A nanobody against a DUF2007 domain protein

The surface this nanobody covered was made of two helical stretches and the acidic tail that followed the second. It offered a hydrophobic patch with charged side chains around its edge. The target was a DUF2007 domain-containing protein from a Bacillota bacterium, possibly just one domain of it. All structures and outcomes here were computed from predicted interfaces, and none was measured.

Target sequence: MSMKLLVNCRDDFEAQMLEDVLKSANIPVHRQYRGFGDAAKIYTGLGQDVDLYVREQNLEEARQLLEAFRDGALDHEDQI

Starting nanobody: QVQLVESGGGLVQPGGSLRLSCAASGSNIFVIRWGWYRQAPGEQRESVASMRYDGEARYADSVKGRFTISRDNAKNTVALQMNSLKPEDTAVYYCHANILEGKTYGKYWGQGTQVTVSS

In silico complex, binder last:
Amino acid sequence: MSMKLLVNCRDDFEAQMLEDVLKSANIPVHRQYRGFGDAAKIYTGLGQDVDLYVREQNLEEARQLLEAFRDGALDHEDQI
Amino acid sequence: QVQLVESGGGLVQPGGSLRLSCAASGSNIFVIRWGWYRQAPGEQRESVASMRYDGEARYADSVKGRFTISRDNAKNTVALQMNSLKPEDTAVYYCHANILEGKTYGKYWGQGTQVTVSS
Repeated sequence: MSMKLLVNCRDDFEAQMLEDVLKSANIPVHRQYRGFGDAAKIYTGLGQDVDLYVREQNLEEARQLLEAFRDGALDHEDQI
Repeated sequence: QVQLVESGGGLVQPGGSLRLSCAASGSNIFVIRWGWYRQAPGEQRESVASMRYDGEARYADSVKGRFTISRDNAKNTVALQMNSLKPEDTAVYYCHANILEGKTYGKYWGQGTQVTVSS
């Protein structure tokens, strides 16, 4: 099965967090740095855009998990 | 079956301090956001403080500078340090969390713990 782009992360911290979420749900994930990400990380210690890939068969499930994660990160209860 | 268990409420004089704690039970859980809410008799429940998975904390204006939310990711616990307590802080305080247990997402509430600030 081909690997499909799931999400582009802002940095290594977000990427690691989402990888941990996906792995805990038994969804294999592959990280790939886009453009100058790895070079910038080495030079400055700061990450750049980081892409997460999953197998095509897991893409819809992974998207649904990320949607739940993003919803849970919003502070919806402040609107009560 | 995730459960939130609160502790630390009680009776305290104005100007005093209390520390509330809340623990999330369950295996293989990821707490996305913690929250502390309170409800006084005859009033609507209001947000007091929250903390996102990355450590970003938010506070109601009425408690800024007096209350501090903190967490322990290894133990899946959250705490609310309440200093300089006022009679207006009297309420039932509830722990809340948005949690992933594997693939299952849910929003959970604790049972509530009474905080009473009275001379």

Residues are numbered sequentially along each chain, without an antibody numbering scheme. In the starting model, the binder's Phe30, Ile32, Tyr53 and Leu100 gathered around target Phe69. Binder Tyr105 lay over target Ala68 and Gly72, while binder Arg33 and Lys103 formed salt bridges with target Asp75 and Glu61, respectively. Substitutions were always in the binder, and each variant was compared with the template, meaning the best design so far.

Taken as a pair, Tyr53→Gln + Tyr105→Phe appeared to disfavor binding strongly in the prediction. Tyr53, in CDR2, had rested against target Phe13, Met17, Phe69 and Ala73, and Tyr105, in CDR3, had hydrogen-bonded to target Asp71 and the Gly72 backbone. The variant had no reliable bound arrangement. Losing a ring at one site or a hydroxyl at the other could have been responsible.

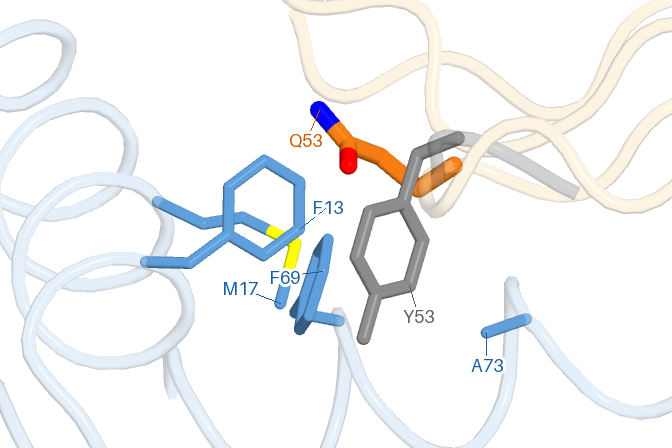
Tyr53→Gln beside target Phe13, Met17, Phe69 and Ala73, with the old side chain in gray, the new one in orange and target residues in blue. Each close-up shows one of several predicted models, with close polar atoms joined by dashes; the discussion ignores those that don't recur across predictions.

With Asp54→Ala + Tyr105→Asp, predicted binding went down sharply, and the nanobody could not be placed with confidence. Binder Asp54, in CDR2, had touched target Phe13. An aspartate at 105 would remove the ring and put a negative charge near target Asp71, a plausible but unisolated cause.

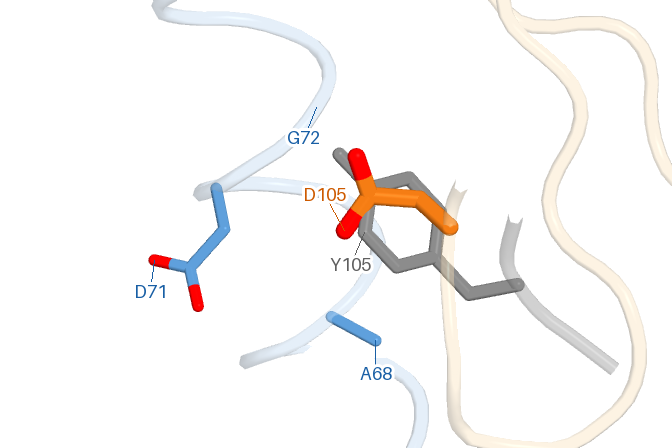
Tyr105→Asp with target Ala68, Asp71 and Gly72.

The Ile32→Val + Tyr105→Phe variant was predicted to bind the target far worse. Valine, in CDR1, kept isoleucine's contacts with target Phe69, Gly72 and Ala73, but Phe105 retained only its packing on Gly72. The binder shifted, gaining a salt bridge from its Lys107 to target Asp75 while its Arg33 and Ser50 lost contacts there. Either substitution may have unsettled the fit.

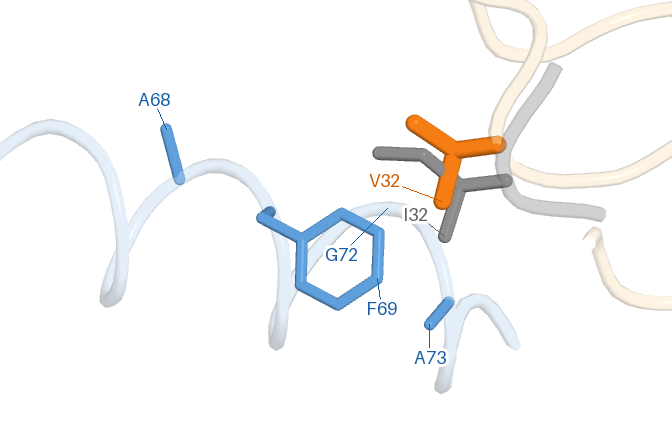
Ile32→Val with target Ala68, Phe69, Gly72 and Ala73.

Engineered into the template, Arg33→Lys + Gly102→Tyr loosened predicted binding. In CDR1, Arg33 had bonded to the target's Ala73 backbone, packed on Leu74 and paired with the Asp75 charge, whereas lysine only hydrogen-bonded to the Asp75 backbone. Tyr102, in CDR3, packed on target Ala25, which glycine had only grazed. That gain apparently did not offset the losses.

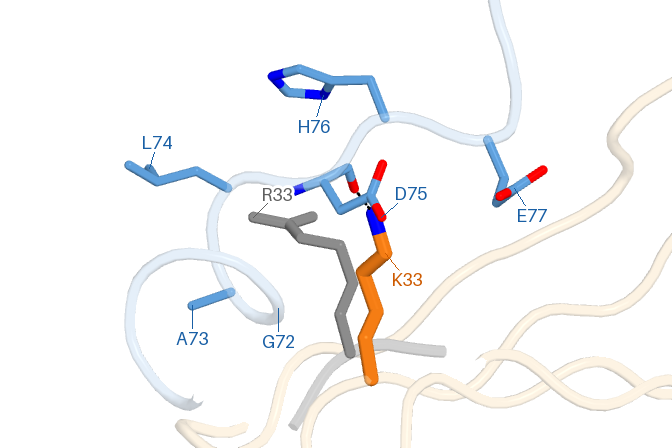
Arg33→Lys beside the target stretch from Gly72 to Glu77.

Arg52→Gly + Tyr105→Trp was favorable for predicted binding, and this variant became the template. Glycine gave up the CDR2 arginine's contact with target Ala73. Tryptophan lost the bond to the target's Gly72 backbone but kept one to Asp71 and spread across Ala68, Asp71, Gly72 and Asp75. A broad ring plausibly suits a helix face left open by alanine and glycine, although glycine at 52 may also have helped. The binder shifted, its Asn28 reaching target Asn26 and its Ser47 reaching Ile80, while its Arg33 drew away from Asp75.

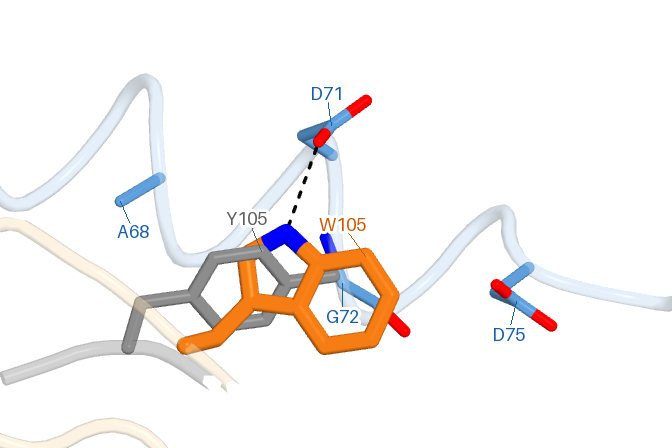
Tyr105→Trp with target Ala68, Asp71, Gly72 and Asp75.

Taken together, Thr104→Arg + Lys107→Arg appeared strongly unfavorable in the calculation. In CDR3, Thr104 had only brushed target Ala68, while Lys107 now formed salt bridges with target Asp75 and Glu77. No dependable complex emerged. Since arginine preserves the charge at 107, the old contacts offered no clear explanation.

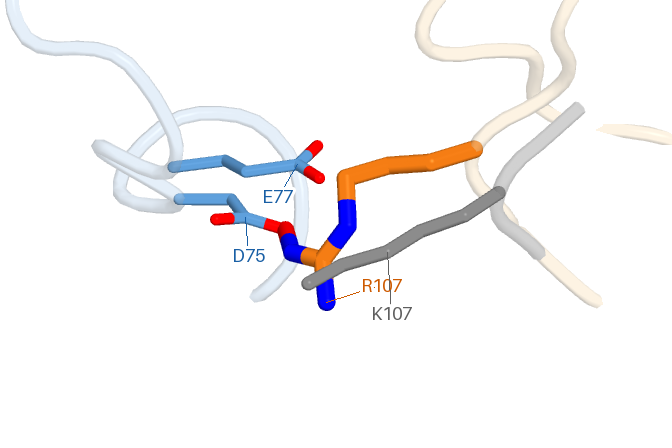
Lys107→Arg with target Asp75 and Glu77.

For Trp105→Phe + Lys107→His, computed binding went down. Phenylalanine stayed on target Asp71, Gly72 and Asp75 but lost the Ala68 contact and the hydrogen bond to Asp71. Histidine, usually uncharged, replaced lysine's salt bridges with a hydrogen bond to target Asp75 and packing on Glu77. Weakening these neighboring attachments together may have been the cost.

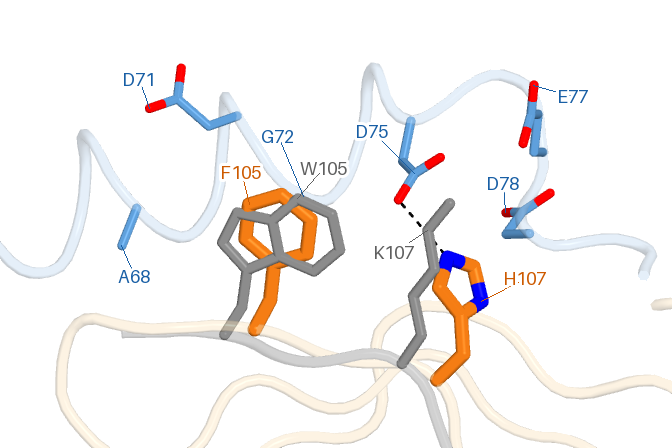
Trp105→Phe + Lys107→His with target Ala68, Asp71, Gly72, Asp75, Glu77 and Asp78.

The variant carrying Tyr53→Glu + Leu100→Phe was expected to bind much worse, and its position on the target was uncertain. Tyr53 had covered target Met17, Phe69 and Ala73, and Leu100, in CDR3, had sat against target Leu65, Ala68 and Phe69. A carboxylate is a poor match for such nonpolar surface, and phenylalanine may have crowded leucine's place.

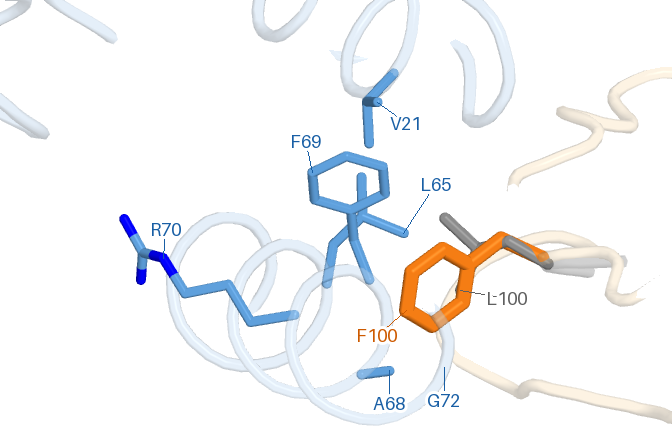
Leu100→Phe overlaid on the template's pose, with target Val21, Leu65, Ala68, Phe69, Arg70 and Gly72.

Introduced into the template, Ile32→Gln + Tyr59→Trp greatly weakened predicted binding, leaving no convincing docked structure. Ile32 had fitted against target Phe69, Gly72 and Ala73, whereas Tyr59, in CDR2, had scarcely reached target Ile80. Putting a polar amide into the hydrophobic center seemed the likelier problem.

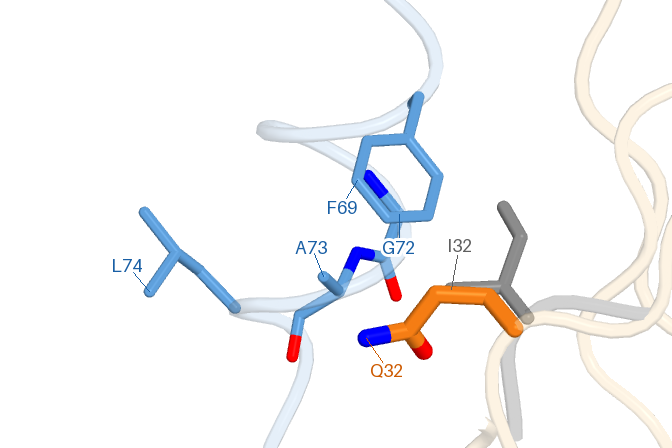
Ile32→Gln overlaid on the template's pose, with target Phe69, Gly72, Ala73 and Leu74.

Tyr53→Lys + Leu100→Phe was highly unfavorable for modelled binding, again without a reliable placement. Positive charge at 53 did no better than negative charge, as might be expected beside target Met17 and Phe69. Both variants also carried Phe100, however, so disturbed packing against target Leu65 could equally explain them.

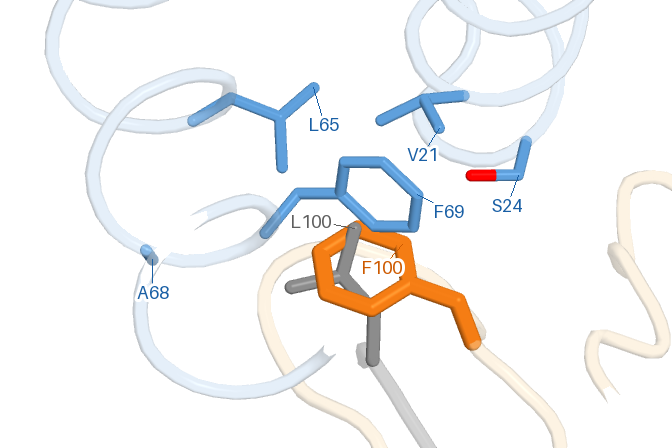
Leu100→Phe with target Val21, Ser24, Leu65, Ala68 and Phe69.

In combination, Leu100→Gly + Trp105→Tyr appeared to disfavor predicted binding heavily, and no trustworthy pose was found. Glycine removed the side chain that had met target Leu65, Ala68 and Phe69, and tyrosine offered a smaller ring alongside. Tyrosine had been compatible with the starting complex, so suspicion fell mainly on the gap at 100.

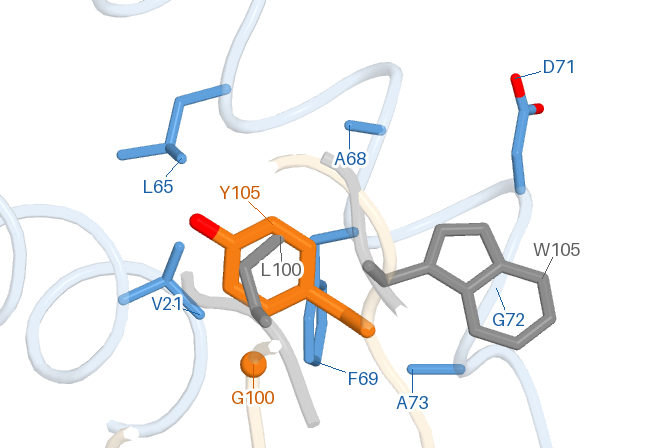
Leu100→Gly + Trp105→Tyr with target Val21, Leu65, Ala68, Phe69, Asp71, Gly72 and Ala73.

With Phe30→Tyr + Tyr53→Glu, predicted binding fell steeply, and the complex was poorly defined. Phe30, in CDR1, had packed on target Asp20, Val21 and Phe69. Tyrosine added only a hydroxyl there, while glutamate exchanged the ring beside target Met17 and Phe69 for a charge, chemically the harsher change.

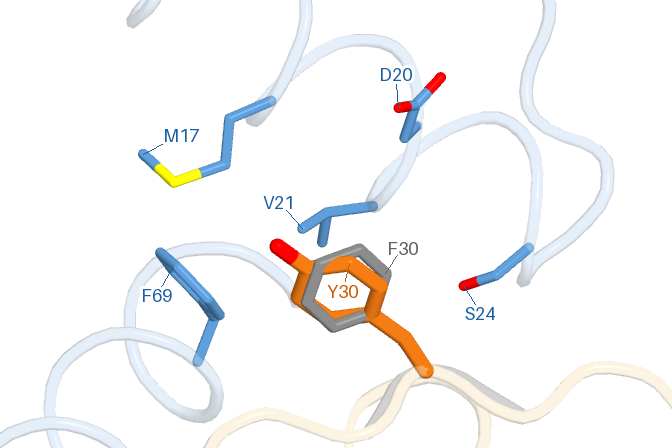
Phe30→Tyr overlaid on the template's pose, with target Met17, Asp20, Val21, Ser24 and Phe69.

The Phe30→Tyr + Arg33→Asn variant was modelled as a much poorer binder, with no settled position on the target. The added hydroxyl again came at the ring beside target Val21. Arg33 had only packed on target Ala73 in this template, so the contacts did not explain so large a loss, though asparagine removed length and positive charge near the acidic tail.

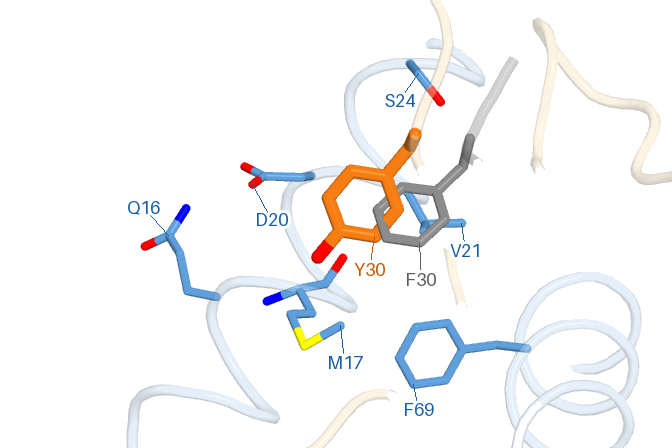
Phe30→Tyr with target Gln16, Met17, Asp20, Val21, Ser24 and Phe69.

Built into the template, Arg33→Lys + Lys103→Arg tightened predicted binding, and both substitutions were carried forward. Lys33 hydrogen-bonded to the backbone of target Ala73 and Asp75, where arginine had only packed on Ala73. In CDR3, Arg103 kept lysine's contacts with target Glu61 and Gln64 and added a salt bridge to Glu61. Either could have supplied the gain. Lys33 had earlier appeared in a weaker variant, but with another partner and on a template whose arginine had a salt bridge to lose.

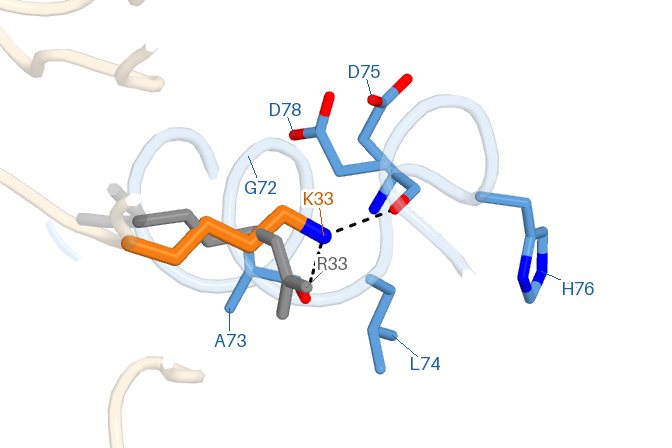
Arg33→Lys with target Gly72, Ala73, Leu74, Asp75, His76 and Asp78.

Ile32→Leu + Ser50→Gly was unfavorable for computed binding. Leucine kept target Phe69 and Gly72 but lost Ala73, and neighboring binder Lys33 lost its bond to that residue's backbone. Position 50, in CDR2, only skimmed the target's tail before and after. Isoleucine's branching may fit this spot better, though glycine could also have loosened the binder's strand.

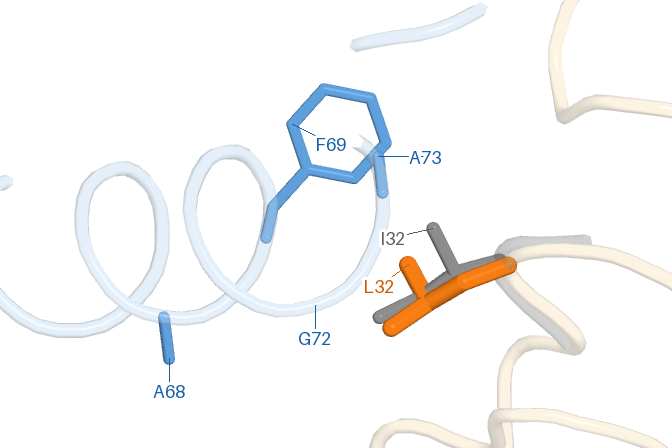
Ile32→Leu with target Ala68, Phe69, Gly72 and Ala73.

Applied to this newer template, Trp105→Phe + Lys107→His appeared to disfavor binding severely in the prediction. The pair again removed the indole that bonded to target Asp71 and the lysine that paired with Asp75 and Glu77. This time no credible pose remained, and the contacts did not show why the penalty was larger.

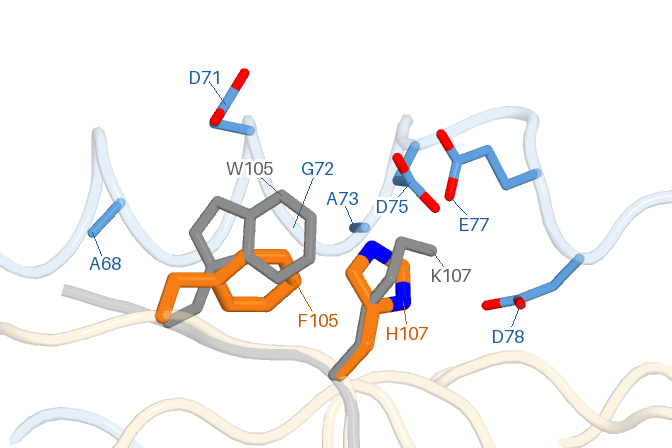
Trp105→Phe + Lys107→His overlaid on the template's pose, with target Ala68, Asp71, Gly72, Ala73, Asp75, Glu77 and Asp78.

For Tyr53→Met + Lys107→Ala, expected binding dropped a long way, and the binder's placement was unreliable. Methionine kept a nonpolar side chain for target Met17, Phe69 and Ala73 but lacked the flat ring. Alanine could offer nothing polar to target Asp75 and Glu77. Either loss might have been enough.

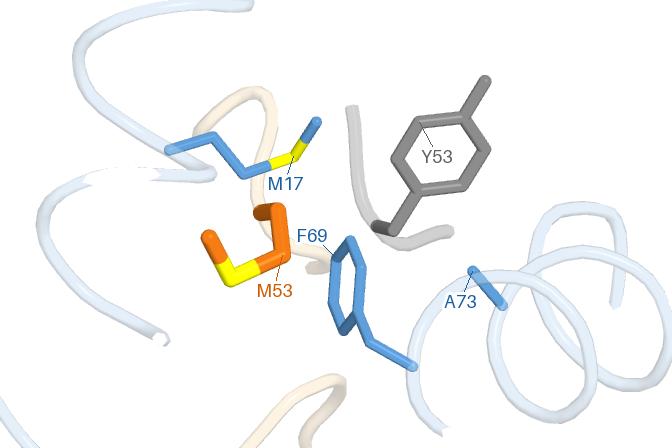
Tyr53→Met with target Met17, Phe69 and Ala73.

The Arg103→Lys + Lys107→His variant was predicted to bind about as well as the template, which was retained. Lys103 only packed on target Gln64, losing Glu61, and His107 made a hydrogen bond to target Asp75 in place of the salt bridges. These charge pairs were apparently dispensable here, perhaps because exposed salt bridges compete with water.

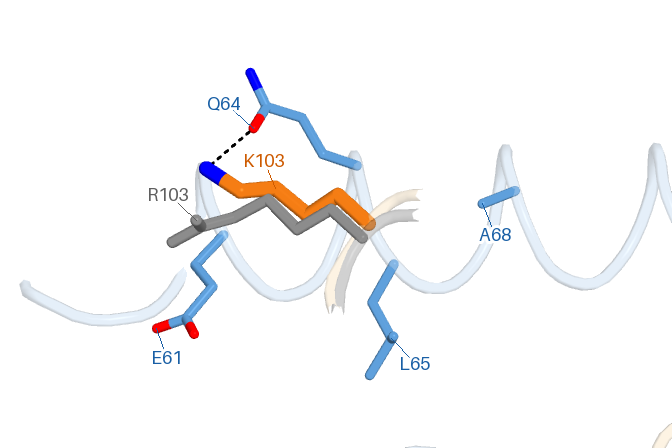
Arg103→Lys with target Glu61, Gln64, Leu65 and Ala68.

Placed in the template, Phe30→Tyr + Trp105→Phe roughly preserved predicted binding and was not carried forward. Tyr30 kept the packing on target Asp20, Val21 and Phe69. Phe105 lay on target Asp71, Gly72 and Asp75 without the Ala68 contact or the hydrogen bond, and binder Arg103 lost Glu61. Tyr30, Phe105 and, in the previous variant, His107 could therefore each be tolerated, suggesting that their earlier poor showings depended on the accompanying substitutions or the template.

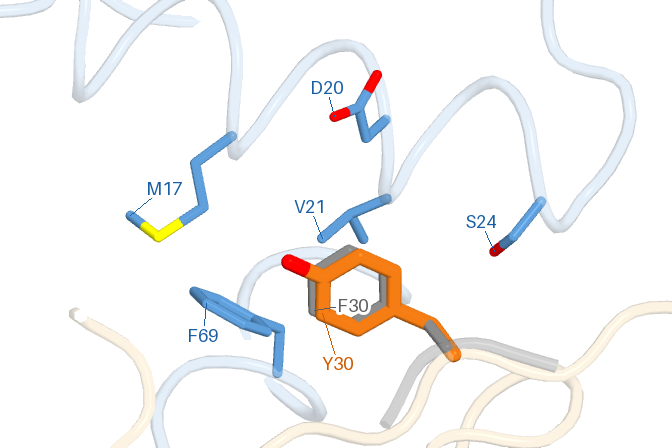
Phe30→Tyr with target Met17, Asp20, Val21, Ser24 and Phe69.

The best design overall carried Arg33→Lys + Arg52→Gly + Lys103→Arg + Tyr105→Trp. It was predicted to bind better than the starting nanobody, with an interface modelled at moderate confidence.

Final nanobody: QVQLVESGGGLVQPGGSLRLSCAASGSNIFVIKWGWYRQAPGEQRESVASMGYDGEARYADSVKGRFTISRDNAKNTVALQMNSLKPEDTAVYYCHANILEGRTWGKYWGQGTQVTVSS

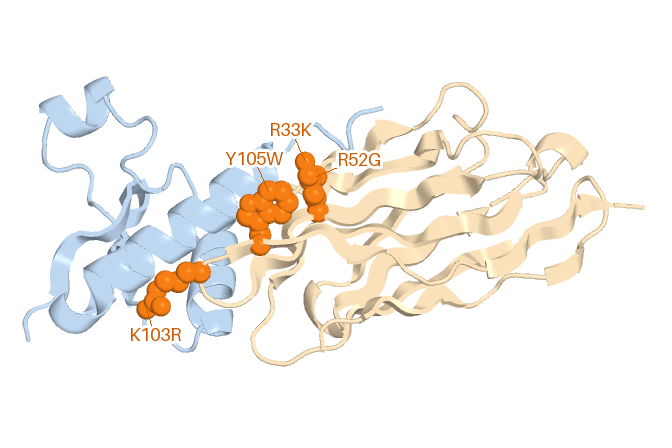
The whole final complex, with the target in pale blue, the binder in pale orange and side chains that differ from the start as orange spheres.

The predictions favored a close-fitting hydrophobic cluster around target Phe69: an aromatic ring at binder position 30, isoleucine at 32, tyrosine at 53 and leucine at 100. Every variant that altered 32, 53 or 100 fared worse, although each carried a second substitution. They also favored a ring at 105 over target Gly72, with tryptophan, which arrived alongside Gly52, giving the widest coverage and a hydrogen bond to Asp71.

Around that center, the predictions favored Lys33 bonding to the target backbone at Ala73 and Asp75, Arg103 facing target Glu61 and Gln64, and Lys107 facing target Asp75 and Glu77, though the salt bridges were not always required. They argued against charged or amide side chains in the hydrophobic cluster, enlarging or removing the side chain at 100, an acid at 105, and weakening 105 and 107 together.